# Redesigning a minibinder for CheW

Our target is the chemotaxis protein CheW from Pigmentibacter.

Target sequence: MNKEKEQEILKKRAIELSISLDEEKNNFETIEIVEFRLSDERYAIESTSVREVYSLKEFTQLPSIPKYILGIMNIRGEIVTVVDLKVLFEIPKKELQNLQKVIVIEQNNLVLGILVDNIIGVYLQNINDIKLGIPTLTDIRSEFLLGVTKDQLVIIDAIKFINEIKLC

Starting binder: DDEDEEDRRELRDVIKAYIAAIDEGGGSEAPIKNFIFFLRIILGNLHKKNKEEAKEFIEEIKELAKGSSEALRSALSALREYFSR

Modelled complex:
């Protein structure tokens, strides 16, 4: 019966395709990140949390606020609070040649700007290379991390950051 | 201090402009959430220095928003409750 033989062949091919797809799926566990610098240190955040990037130009300073709050910016009619990550993380400042950048992150309709020194790039990071590590810095930094890579890329968890920053 | 009173006036002016922007946008949820997030940072800092001043400032903010949407007014009342504990 030719129909039964054809069905058996089609089933075997479907199984082979399924196995191949599973192997490709297992090899592609990555996240897209935006890498940036804070002085000589390498940091990153998931690109899915990044709404936009601006060069630091005009901002409104606020009196009697926590030192790690740079101020606010008006971005197309939206008022965005900007955090100075170097001050928050107690990273020593270095002289800069270019304007700093503000990365606008968004999570659950909460929007926050983070002040960084320079944007390095956007690329895919293998999830398996991200390890749980606690830097030897302040406790506040350890509460914001997704993880650290072997080459010392510190990856910030945007959800944790937005939720925990108010506790500082 | 005269410095502290001038700082408070500057904060009030910024907050007043923030409320006006929310009102112009129709009082939607996302701008209100961002405003409350901003206020929690500011008031938390003030509350550490002087609890009574923080409570007074919360009442001033509520007065500035008395003509605003129910959503904004309710969010500010919840914020006051948080700092009353």
């Amino acid at each position: 019966m030719n129909k039964e033989k054809e069905q058996e062949i089609l089933k075997k091919r479907a199984i082979e395709l399924s196995i191949s797809l599973d192997e490709e799926k297992n090899n592609f566990e990555t996240i897209e990140i935006v890498e940036f610098r804070l002085s000589d240190e390498r940091y990153a955040i998931e690109s899915t949390s990044v709404r936009e990037v601006y060069s630091l130009k005009e901002f409104t300073q606020l009196p009697s606020i926590p030192k790690y709050i740079l101020g606010i910016m008006n971005i197309r009619g939206e008022i965005v609070t900007v955090v100075d990550l170097k001050v928050l993380f107690e990273i020593p400042k270095k002289e800069l040649q270019n304007l700093q950048k503000v990365i606008v992150i968004e999570q659950n309709n909460l929007v926050l700007g983070i002040l960084v020194d320079n944007i390095i790039g956007v690329y895919l990071q293998n999830i398996n290379d991200i390890k749980l590590g606690i830097p030897t810095l302040t406790d506040i930094r350890s509460e914001f991390l997704l993880g650290v890579t072997k080459d010392q890329l510190v990856i910030i968890d945007a959800i944790k950051f937005i939720n925990e920053i108010k506790l500082c | 201090d005269d410095e502290d009173e001038e700082d408070r006036r500057e904060l009030r002016d910024v907050i007043k402009a923030y409320i006006a922007a929310i009102d112009e946008g129709g009082g939607s949820e996302a701008p209100i959430k961002n405003f409350i997030f901003f206020l929690r940072i500011i008031l938390g800092n003030l509350h550490k220095k002087n609890k009574e001043e923080a409570k007074e400032f919360i009442e001033e903010i509520k007065e500035l928003a008395k003509g605003s949407s129910e959503a904004l007014r309710s969010a500010l009342s919840a914020l006051r409750e948080y700092f009353s504990r």

None of these binders has been made or tested, so every structure and outcome is a prediction.

## Phenylalanine in place of Asn34, threonine in place of Asn45

We begin on the binder's second helix. Asn34 hydrogen-bonds to the target's backbone at Asn109 and Val111, and Asn45 does so at Ser64. With these replacements, the binder is predicted to hold CheW far more loosely. No reliable complex emerges, perhaps because neither newcomer can reproduce the amide's hydrogen bonds.

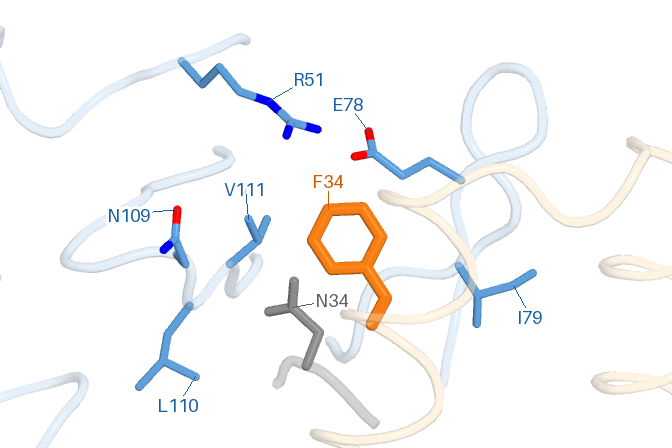
Phenylalanine (orange) in place of Asn34 (gray), with target residues including Asn109 and Val111 in blue. Here and below, any dashes link polar atoms that lie close in one sampled model; some don't hold up in repeat predictions, and the text doesn't count them.

## Glutamine in place of Leu11, leucine in place of Ile41

Back on the starting design, Leu11 in the first helix touches CheW's Leu62 and Pro63; Ile41 in the second meets its Pro66, Ile69 and Lys166. Predicted binding after this step is weaker. The binder's placement is uncertain, and either added polarity or altered branching could be responsible.

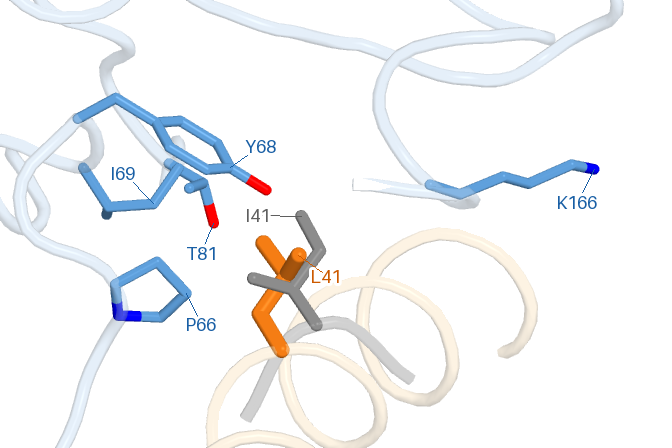
Leucine in place of Ile41, with the target's Pro66, Ile69 and Lys166.

## Leucine in place of Ala30

Ala30, on the second helix, rests against the target's Asn109. Put leucine there, and modelled binding holds roughly steady. Leucine also reaches CheW's Val111, but the binder's Asn34 loses its bond to Asn109, and its Phe37 leaves CheW's Ile162. Gains and losses may cancel; we keep alanine.

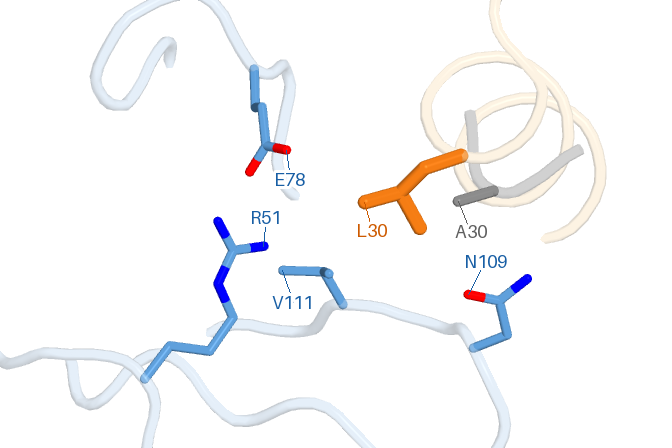
Leucine in place of Ala30, with the target's Asn109 and Val111.

## Phenylalanine in place of Glu10, glycine in place of Phe37

Glu10 touches the target's Pro63, while Phe37 nestles among its Leu110, Leu112, Ile162, Ile165 and Lys166. This variant is expected to bind far less tightly than the best design so far, and finds no dependable position. Glycine probably empties a hydrophobic pocket and loosens the helix, though we cannot separate the replacements.

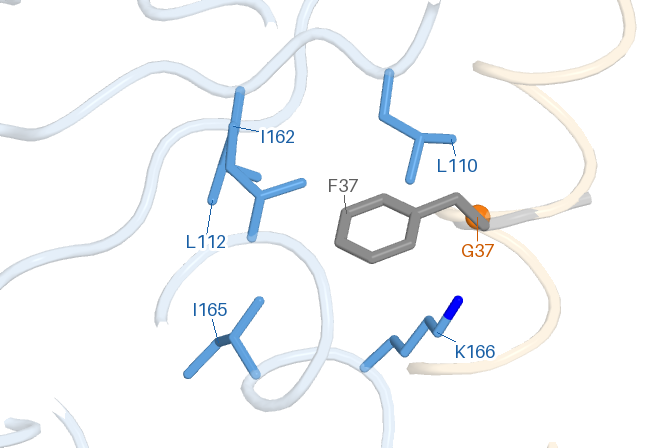
Glycine in place of Phe37, with the target's Leu110, Leu112 and Ile165.

## Lysine in place of Tyr18, methionine in place of Ile41

Tyr18, on the first helix, lies against CheW's Ile79, and Ile41 against its Pro66 and Ile69. Once both are replaced, the computed grip is much looser. The docking is unclear, but a charge beside Ile79 could be costly, as could methionine's flexibility.

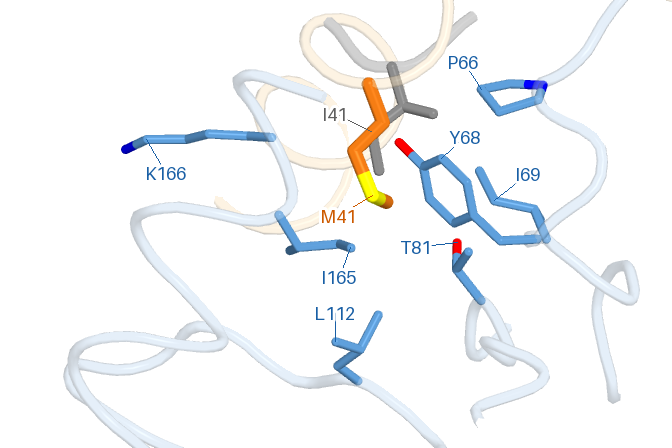
Methionine in place of Ile41, with the target's Pro66, Tyr68 and Ile69.

## Valine in place of Leu11, tyrosine in place of Asn34

Leu11 covers the target's Leu62 and Pro63, and Asn34 bonds to its backbone. Binding after these replacements is predicted to be far weaker, with no trustworthy arrangement. Valine may be too short, or an aromatic ring may again be a poor substitute for the small amide.

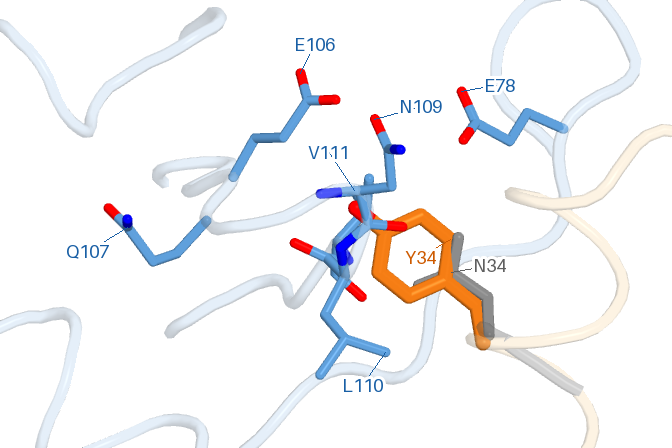
Tyrosine in place of Asn34, overlaid on the earlier design's pose, with the target's Glu78, Asn109 and Val111.

## Alanine in place of Glu10, leucine in place of Asn45

Both positions face one CheW loop: Glu10 meets Pro63, while Asn45 bonds to Ser64 and touches Ile65 and Pro66. Here predicted binding deteriorates sharply. We have no reliable contacts to inspect, but leucine's side chain cannot hydrogen-bond, which may contribute.

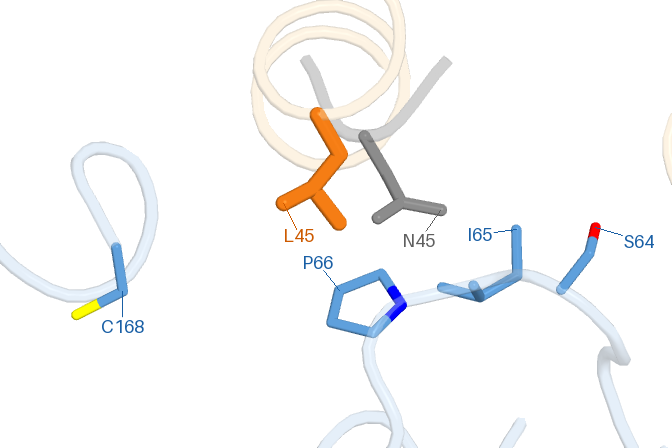
Leucine in place of Asn45, with the target's Ser64, Ile65 and Pro66.

## Leucine in place of Tyr18, glutamate in place of Ile42

Tyr18 contacts the target's Ile79, and Ile42, on the second helix, its Ile65. This variant is modelled as binding much less tightly than the best design so far. Its position is unresolved; losing the ring and setting a charge against isoleucine are both plausible causes.

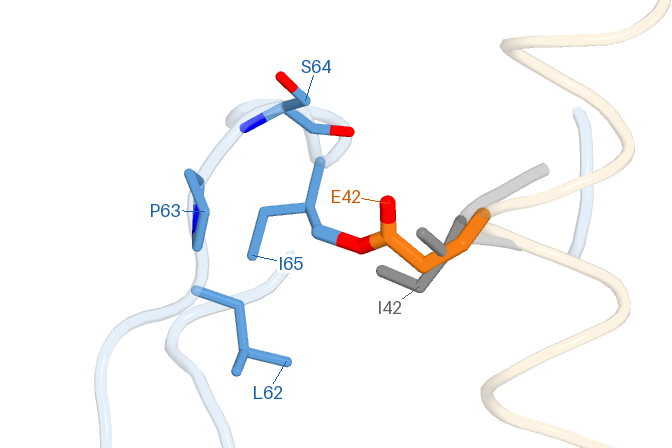
Glutamate in place of Ile42, with the target's Ser64 and Ile65.

## Lysine in place of Ala30, isoleucine in place of Phe37

Ala30 sits by CheW's Asn109, and Phe37 fills its pocket around Leu112. With both replaced, we get far looser predicted binding and no convincing complex. Isoleucine may be too small for the pocket, although lysine could share the blame.

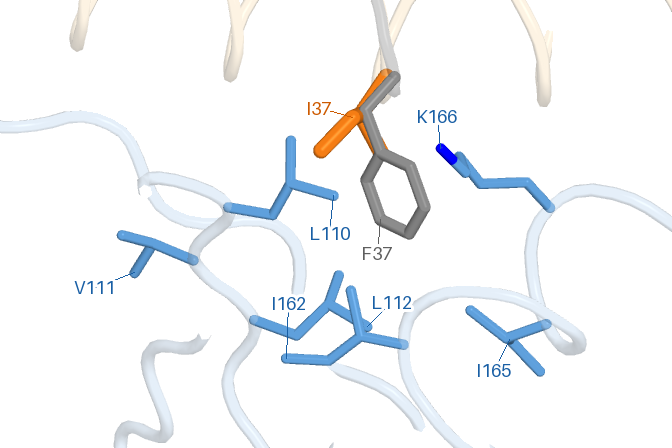
Isoleucine in place of Phe37, with the target's Leu110, Leu112 and Ile165.

## Tyrosine in place of Phe37, glutamine in place of Ile41

Phe37 and Ile41, a helical turn apart, cover hydrophobic surface and both touch the target's Lys166. Computed binding after this step is much weaker. The geometry is uncertain, but each replacement brings a polar group that may be buried without a partner.

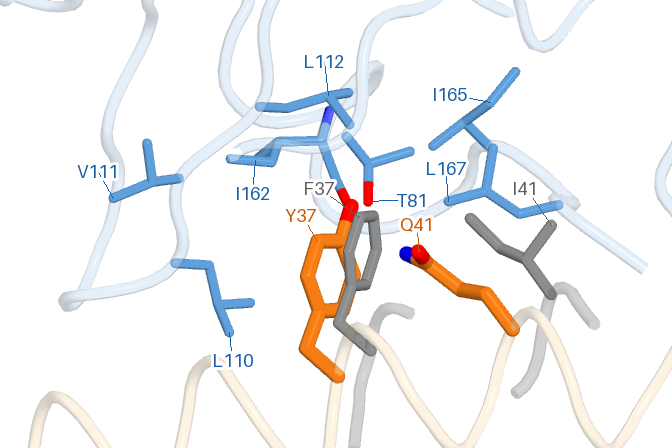
Tyrosine in place of Phe37 and glutamine in place of Ile41, with the target's Thr81, Leu112 and Ile165.

## Tyrosine in place of Asp7, isoleucine in place of Phe83

Asp7 touches CheW's Pro63 and hydrogen-bonds to its Ser64. Phe83, on the binder's fourth helix, has no consistent target contact. Predicted binding deteriorates, leaving the placement in doubt. The cost might come from losing aspartate's bond or from disturbing the binder's own packing.

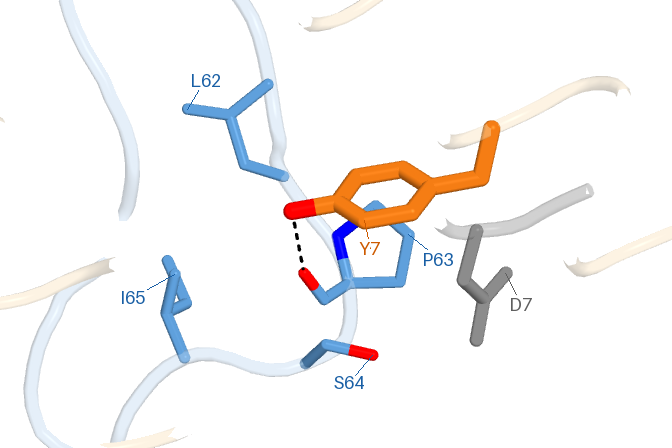
Tyrosine in place of Asp7, with the target's Pro63 and Ser64.

## Histidine in place of Val14

Val14, on the first helix, leans on the target's Leu62. The histidine variant is predicted to bind more tightly than the best design so far, and we carry it forward. His14 still touches Leu62, while the binder's Asn34 loses its bond to CheW's Asn109. These contacts don't explain the gain; perhaps a flat, partly polar ring suits this loop.

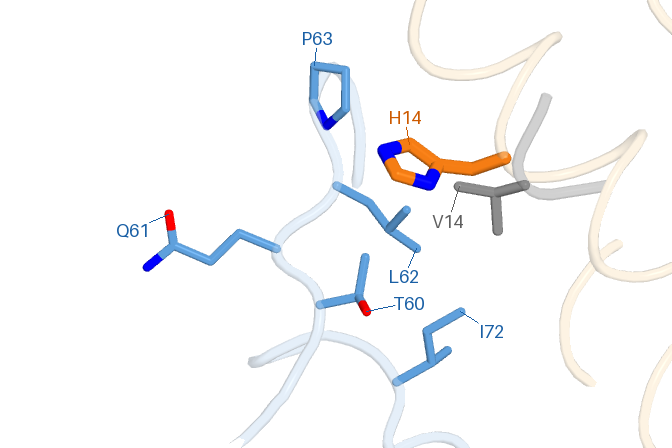
Histidine in place of Val14, with the target's Thr60, Gln61 and Leu62.

## Threonine in place of Asp7, valine in place of Tyr18

In our His14 design, Asp7 meets CheW's Pro63 and Tyr18 its Ile79. Once these replacements are in, the expected hold is far looser. No clear docking results. Valine may fall short of Ile79, though threonine could also matter.

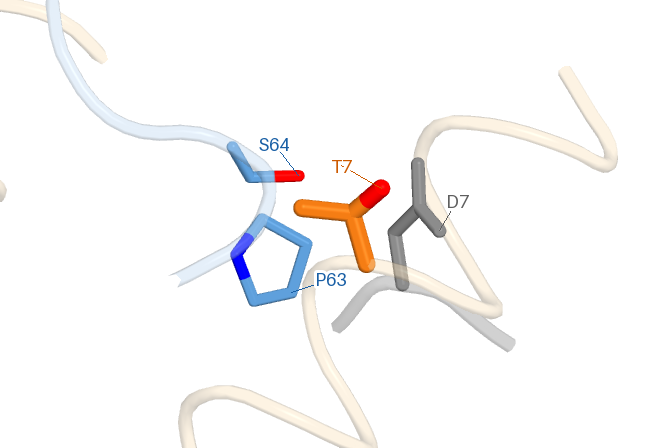
Threonine in place of Asp7, overlaid on the earlier design's pose, with the target's Pro63 and Ser64.

## Tryptophan in place of Tyr18, arginine in place of Gly44

Tyr18 again starts against the target's Ile79, while Gly44, on the second helix, makes no lasting contact. Predicted binding after this step is far stronger, and we keep both replacements. Trp18 spans CheW's Ile72 and Ile79; Arg44 lies against its Leu167 and bonds to that residue's backbone. Both enlarge the interface, so either or both could supply the gain.

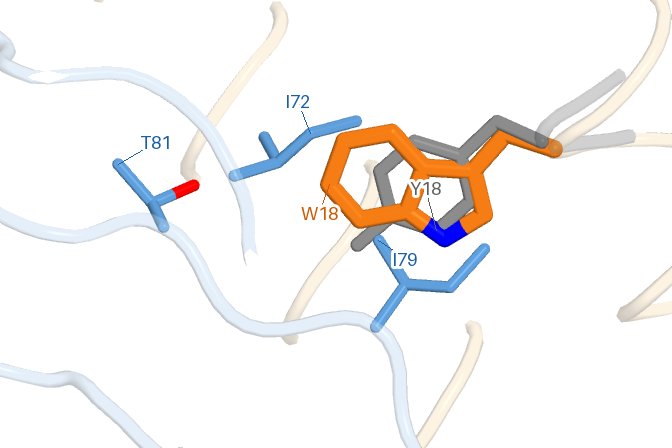
Tryptophan in place of Tyr18, with the target's Ile72, Ile79 and Thr81.

## Isoleucine in place of His14

His14 rests on the target's Leu62. With isoleucine there, modelled binding falls steeply against the best design so far. Ile14 still touches Leu62, but the binder's Leu11 no longer does. Like the original valine, isoleucine branches close to the backbone, which may fit less well than a ring. Histidine stays.

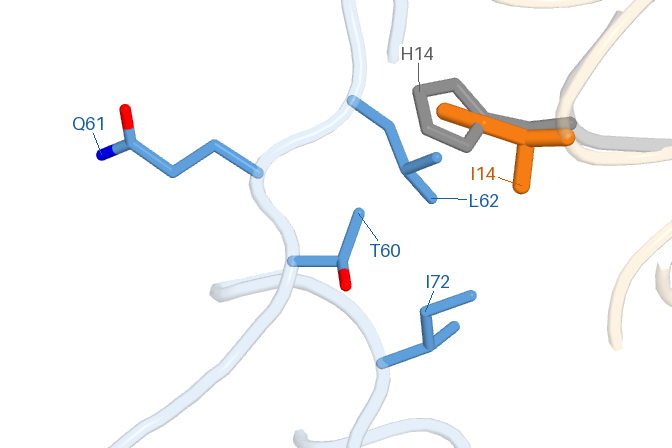
Isoleucine in place of His14, with the target's Thr60 and Leu62.

## Phenylalanine in place of Trp18

Trp18 covers CheW's Ile72 and Ile79. The phenylalanine variant is predicted to bind far less tightly than the best design so far. It touches the same residues, so contacts alone offer no explanation. Tryptophan's broader ring may bury them more fully, and we retain it.

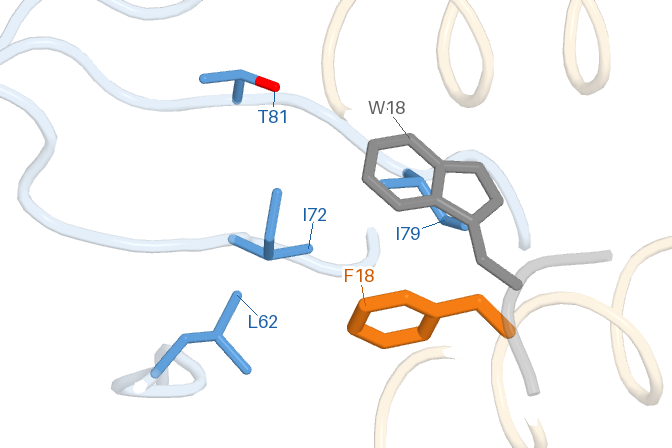
Phenylalanine in place of Trp18, with the target's Ile72 and Ile79.

## Isoleucine in place of Glu10, leucine in place of Ile42

Glu10 touches the target's Pro63, and Ile42 its Ile65. With this pair in place, the binder is predicted to hold on more tightly, so both stay. Ile10 keeps Pro63, while Leu42 shifts to CheW's Ser64.

Elsewhere in the binder, Leu11 trades the target's Leu62 for Pro63, Phe38 picks up Ile65, and Asn45 regains its bond to the Ser64 backbone. The loop may now sit more snugly, though neither replacement can take sole credit.

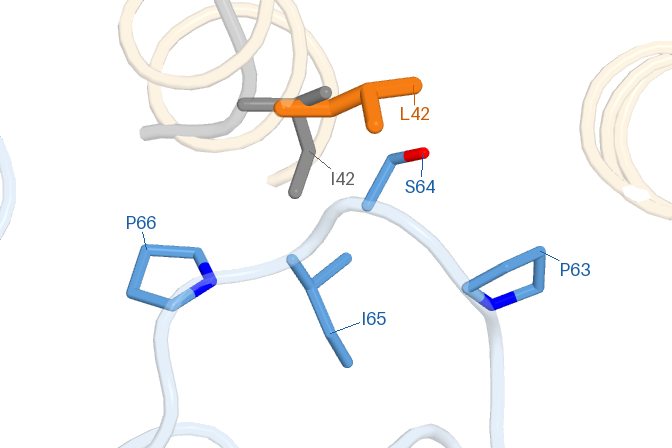
Leucine in place of Ile42, with the target's Ser64 and Ile65.

## What CheW wants from a binder

Our best design overall carries Ile10, His14, Trp18, Leu42 and Arg44. Its interface is confidently modelled, and its predicted binding is far better than at the start.

Final binder: DDEDEEDRRILRDHIKAWIAAIDEGGGSEAPIKNFIFFLRILLRNLHKKNKEEAKEFIEEIKELAKGSSEALRSALSALREYFSR

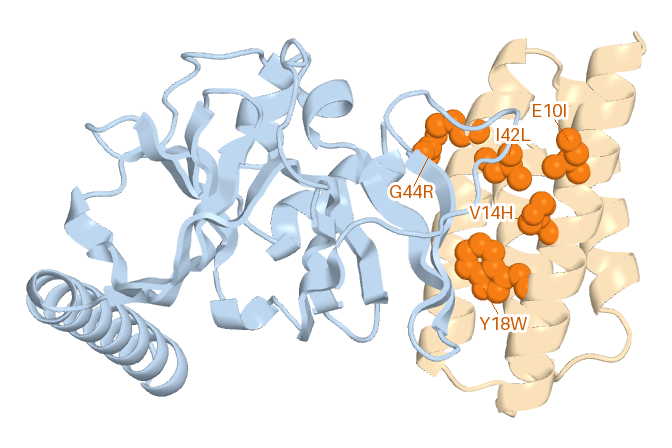
The final complex, with the target pale blue, the binder pale orange and the changed side chains as orange spheres.

On the binder's first helix, the predictions favor tryptophan at 18, over CheW's Ile72 and Ile79, and histidine at 14, beside its Thr60 and Leu62. Single replacements support both choices.

The rest of our evidence comes mostly from pairs, so it is less certain. On the second helix, the predictions favor a hydrophobic center: Phe37 against CheW's Leu110, Leu112 and Ile165, and Ile41 against its Pro66 and Ile69, alongside the binder's unchanged Phe38. Around that center, the binder's Asn34, Arg44 and Asn45 bond to the target's backbone, in the final model at Val111, Lys166 and Ser64 respectively. Its Ile10 and Leu42 together suit CheW's loop at Pro63 and Ser64.

The predictions argue against putting charged or polar groups on the hydrophobic patches, shrinking the rings at 18 and 37, giving up either interface asparagine, or placing valine or isoleucine at 14.